Editing a nanobody against a cysteine hydrolase

The target is a cysteine hydrolase from Candidatus Methanofastidiosa: MERYTLLIINMLNDFVYGKSKYEYARGIIGPIGEISNFFREHKFPIIYLCDAHLKNNDREIKILGEHAIDGTEGARIIDDIVPREGDYVIKKRKYSGFYGTELDELLREMEMKNLVFSGLLTSLSIRHTVADAYYRNYNCIILTNACCDVKNDLHLKSVLYIRDYYGANAVSTMNFPRLYVDREGI

The starting binder is a nanobody (VHH) of 119 residues: EVQLVESGGGLVQAGGSLRLSCAASGFTVGDDAMYWYRQAPGKQRVVVASIYIDGGTRYSNSVKGRFTISRDNAKNTVYLQMNSLKPEDTAVYYCARDEVENGRFSRHWGQGTQVTVSS

The site on the target includes a stretch from Asp70 to Asp79, where acidic side chains lie alongside Gly71, Thr72 and Arg76. It continues through a loop at Pro83 to Glu85 and into a strand carrying Tyr88 and Val89. Both chains are numbered sequentially, with no antibody numbering scheme.

All structures and outcomes here are computed predictions, and none has been tested by experiment. Each trial is compared with the reference, meaning the best design so far. At first this is the starting nanobody, which the calculation cannot place reliably on the target.

Trial 1 makes the edit A33L in CDR1, the binder's first antigen-binding loop, and the design ranks lower. Leucine adds hydrophobic bulk where alanine has only a methyl group. Neither version has a dependable pose, so contacts cannot explain the difference. The starting design remains the reference.

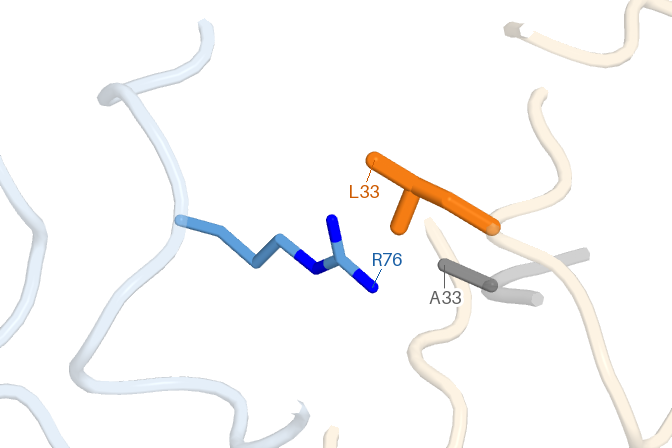
A33L is shown near target Arg76, with the old side chain in gray, the new one in orange and the target in blue. In every panel, a dashed line is a polar contact in that particular model; the description keeps to bonds found in a majority of the models.

Trial 2 tries Y52F in CDR2, and predicted affinity increases. The binder now settles into a defined position, with its Phe52 resting against target Glu73 and Arg76. The edit removes only a hydroxyl group. A plausible reading is that a plain ring lies well against the carbon portions of these charged side chains, whereas the hydroxyl is hard to accommodate. Y52F is carried forward.

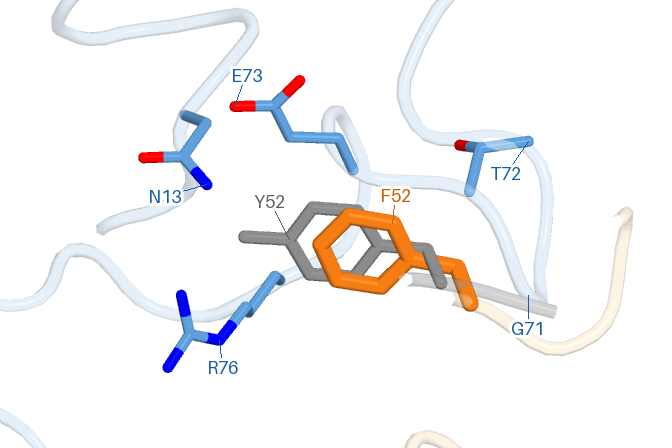
Y52F is shown among target Asn13, Gly71, Thr72, Glu73 and Arg76.

Trial 3 combines edits in CDR2 and CDR3, R58F/F105G, and is strongly disfavored by the calculation. In the reference, binder Arg58 forms salt bridges with target Glu73 and Asp79. Binder Phe105 lies against target Pro83, Arg84 and Val89, while its backbone hydrogen bonds to that of Gly86 and Asp87. The variant gives up both the positive charge and that ring, and it can no longer be placed with confidence. Either loss could be responsible, and neither edit is kept.

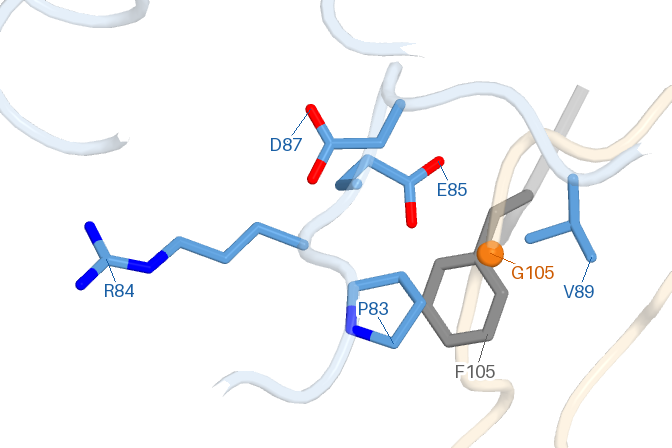
F105G is laid onto the earlier design's pose, beside target Pro83, Arg84, Glu85, Asp87 and Val89.

Trial 4 changes the same positions with R58K/F105Y, and the design ranks higher. Binder Lys58 preserves the salt bridges to target Glu73 and Asp79, and binder Tyr105 keeps the packing and backbone bonds of the phenylalanine. Conserving the charge and the ring probably explains why the pair is tolerated, but the unchanged contacts do not reveal the source of the gain. Both edits enter the reference.

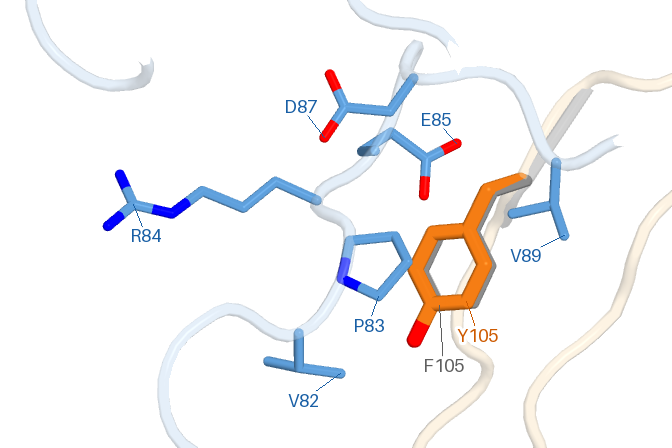
F105Y is shown with target Val82 through Glu85, Asp87 and Val89.

With I53T in CDR2, trial 5 leaves predicted affinity about the same. Isoleucine and threonine both touch target Gly71 and share a backbone hydrogen bond with it. Both side chains branch at the first carbon, and a bond between backbones needs no particular side chain, which may be why the swap matters little. The reference keeps Ile53.

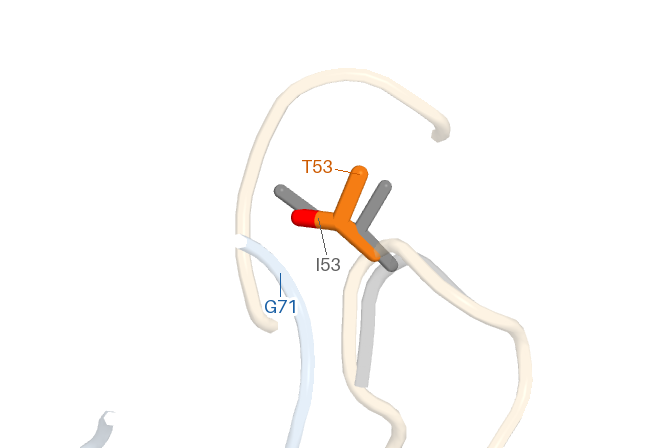
I53T is shown next to target Gly71.

Trial 6 edits all three loops with D32Y/A33P/I53T/V100I, and predicted affinity is higher. Binder position 32 has no lasting contact with the target before or after. Binder Ala33 only grazes target Arg76, whereas Pro33, whose ring also restricts the backbone, sits against target Gly71. Binder Thr53 retains the contacts of isoleucine and here adds a hydrogen bond to the Gly71 backbone. Binder Ile100 meets the hydrophobic target Val89, as valine does.

Elsewhere, binder Tyr35 comes to rest on target Arg76, while hydrogen bonds from binder Asp54 to target Gly71 and from binder Arg107 to target Glu85 disappear. A better fit around Gly71 may contribute, but no single edit can take the credit, and I53T alone is neutral. All four are carried forward.

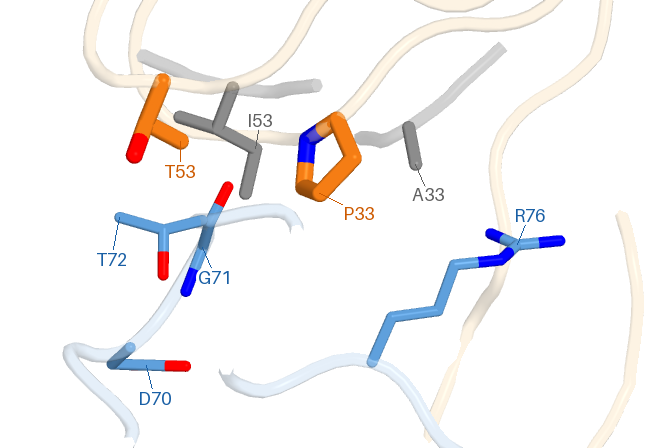
I53T and A33P are shown with target Asp70, Gly71, Thr72 and Arg76.

In trial 7 the edit is Y105I, and predicted affinity decreases sharply. Binder Tyr105 spans target Pro83, Arg84 and Val89, but with isoleucine no reliable binding arrangement emerges. Since phenylalanine and tyrosine both serve here, this surface seems to need a broad, flat ring, for which a branched hydrophobic side chain is a poor substitute. Tyr105 stays.

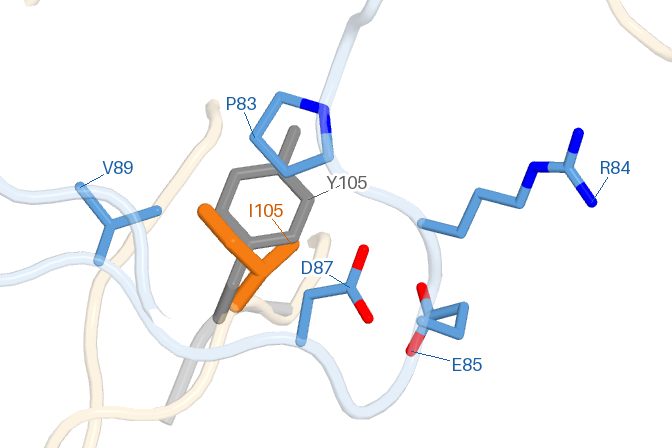
Y105I is shown beside target Pro83, Arg84, Glu85, Asp87 and Val89.

Trial 8 introduces K58N, which ranks far lower. Binder Lys58 pairs with target Glu73 and Asp79, while asparagine is shorter and uncharged, and the pose becomes uncertain. Arginine and lysine both support the interface, and both variants lacking them lose it, which suggests that this acidic patch calls for a long, positive side chain. The reference retains Lys58.

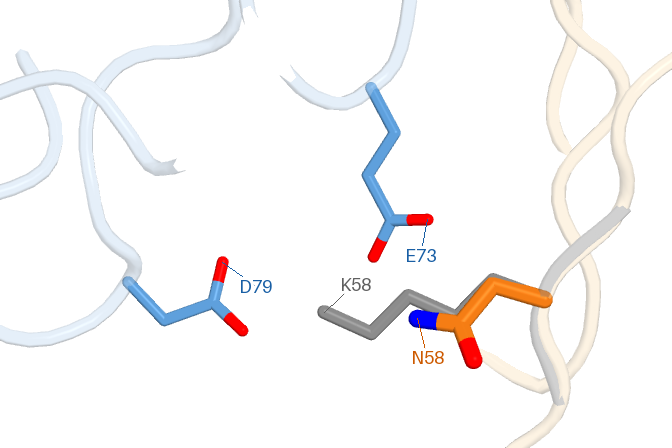
K58N is laid onto the earlier design's pose, near target Glu73 and Asp79.

Trial 9 places G103M in CDR3, and predicted affinity is much lower. Binder Gly103 makes a backbone hydrogen bond with Val89 in the target strand, whereas the methionine variant finds no convincing position. Glycine allows close approach and unusual backbone angles, so a side chain here may crowd the strand or distort the loop. The edit is dropped.

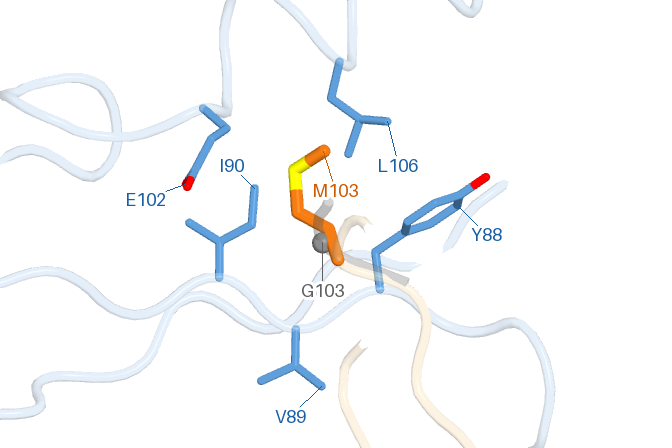
G103M is shown with target Tyr88, Val89, Ile90, Glu102 and Leu106.

Trial 10 makes the neighboring edit N102R, which is favored by the calculation. Old and new side chains alike only brush target Tyr88 and Leu106, and binder Tyr105 loses its backbone bond to target Gly86. The edit adds length and positive charge, but the contacts do not account for the improvement. Arg102 joins the reference.

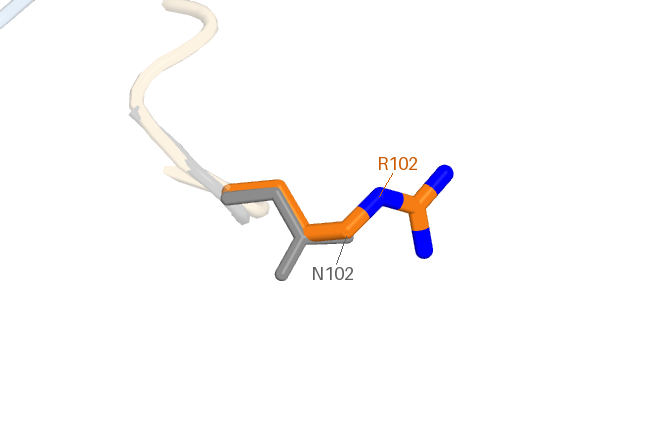
N102R is shown with no target residue close enough to be drawn.

Trial 11 returns to CDR2 with F52Q, and the design ranks much lower. In the reference, binder Phe52 lies across target Gly71, Thr72, Glu73 and Arg76. With flexible, polar glutamine there, the binder loses its defined placement. Tyrosine also fares worse than phenylalanine, so the likely preference is for a ring with no polar group. Phe52 is retained.

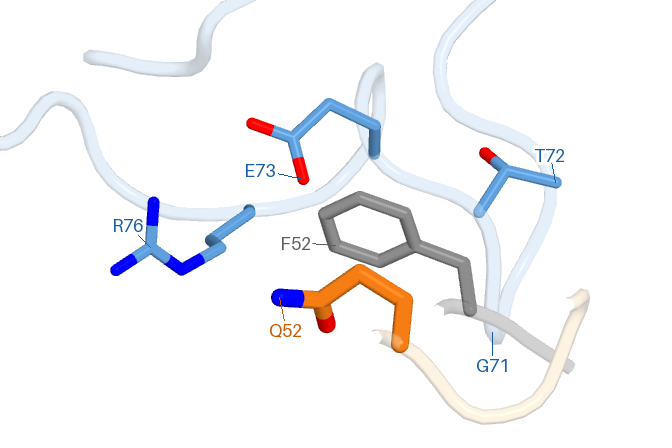
F52Q is shown against target Gly71, Thr72, Glu73 and Arg76.

Trial 12 tests P33H, and predicted affinity decreases greatly. Histidine still touches target Gly71, but the surrounding contacts shift. Binder Phe52 loses its packing against target Thr72, as does binder Thr53 against Gly71. In exchange, binder Asp54 meets Gly71, binder Arg104 meets target Gly86, and binder Tyr105 recovers its backbone bond to Gly86.

These new contacts do not rescue the design. Together with the result for leucine, this suggests that position 33 suits a compact residue and that bulk disturbs the neighboring CDR2 contacts. Pro33 stays.

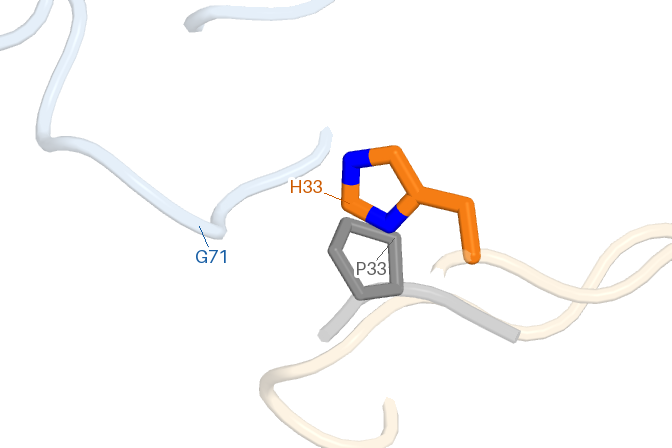
P33H is shown beside target Gly71.

Trial 13 pairs two CDR3 edits, E99S/R107I, and predicted affinity increases. Binder position 99 makes no persistent target contact as either residue. Binder Arg107 sits close to target Arg76, positive charge beside positive charge, whereas neutral Ile107 just skims target Glu85. The backbone bond between binder Tyr105 and target Gly86 also returns. Relief of repulsion is a reasonable explanation, although the effect of E99S cannot be separated out. Both edits are kept.

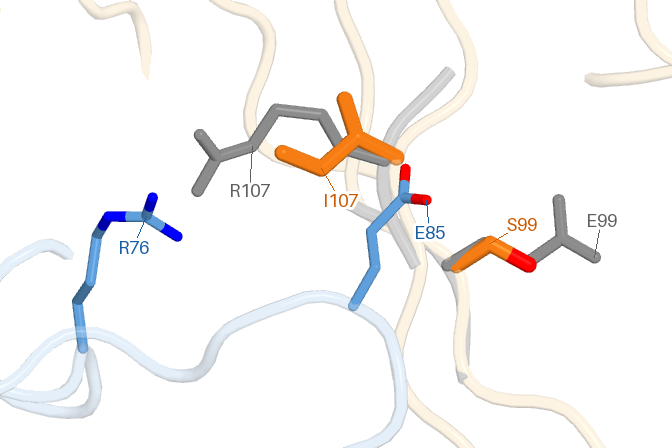
R107I and E99S are shown with target Arg76 and Glu85.

Trial 14 tries I107Y, which is disfavored by the calculation. A faint contact with target Glu85 gives way to an equally faint one with target Arg76, and binder Tyr105 no longer rests on target Arg84. Tyrosine is neutral too, so avoiding positive charge seems to be only part of what matters here. The larger ring may unsettle nearby packing while adding little of its own. The reference keeps Ile107.

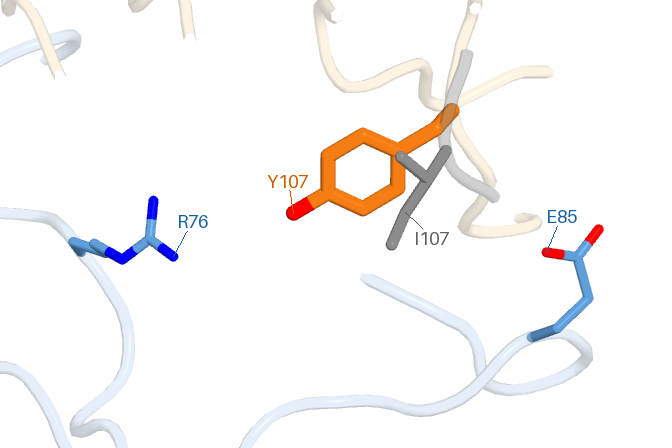
I107Y is shown with target Arg76 and Glu85.

Trial 15 makes Y35D in CDR1, and the design ranks higher. Binder Tyr35 lies against target Arg76 and hydrogen bonds to it, while Asp35 forms a salt bridge with the same residue. Pairing the arginine with an opposite charge appears to be worth more than the packing lost with the ring. The edit is carried forward.

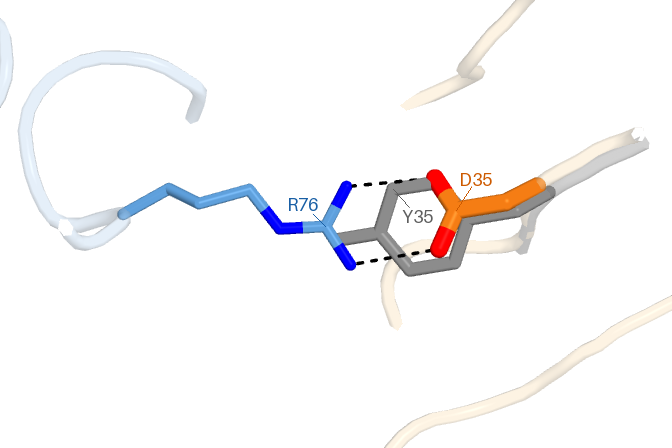
Y35D is shown next to target Arg76.

The best design overall carries D32Y/A33P/Y35D/Y52F/I53T/R58K/E99S/V100I/N102R/F105Y/R107I. It ranks far higher than the start, and its interface is predicted with confidence.

Its sequence is: EVQLVESGGGLVQAGGSLRLSCAASGFTVGDYPMDWYRQAPGKQRVVVASIFTDGGTKYSNSVKGRFTISRDNAKNTVYLQMNSLKPEDTAVYYCARDSIERGRYSIHWGQGTQVTVSS

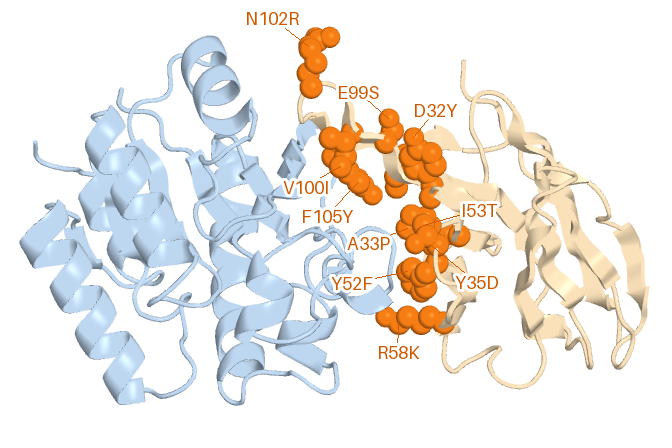
The whole final complex is shown with the target in pale blue, the binder in pale orange and the side chains that differ from the start as orange spheres.

Against this target, the predictions favor a binder that matches charge locally. Binder position 58 needs a long, positive side chain, lysine or arginine, for target Glu73 and Asp79. Target Arg76 is best met by acidic partners, supplied by binder Asp35 and the unedited Asp98. Aromatic rings carry much of the packing, with phenylalanine at binder position 52 against target Thr72, Glu73 and Arg76, and tyrosine or phenylalanine at binder position 105 against target Pro83, Arg84 and Val89.

The favored interface also brings the backbones together, with binder Thr53 bonded to target Gly71, binder Gly103 to target Val89, and binder Tyr105 to target Gly86 and Asp87. A compact Pro33 on the binder fits beside Gly71. Binder Asp54, Ile100 and Arg104 contact target Thr72, Val89 and Tyr88 respectively, though no trial isolates their contributions. On the binder, the predictions argue against bulk at 33, a large side chain in place of Gly103, a polar group at 52, and loss of the charge at 58 or the ring at 105. At 107 they favor isoleucine over tyrosine and, less certainly, over an arginine that puts positive charge beside target Arg76.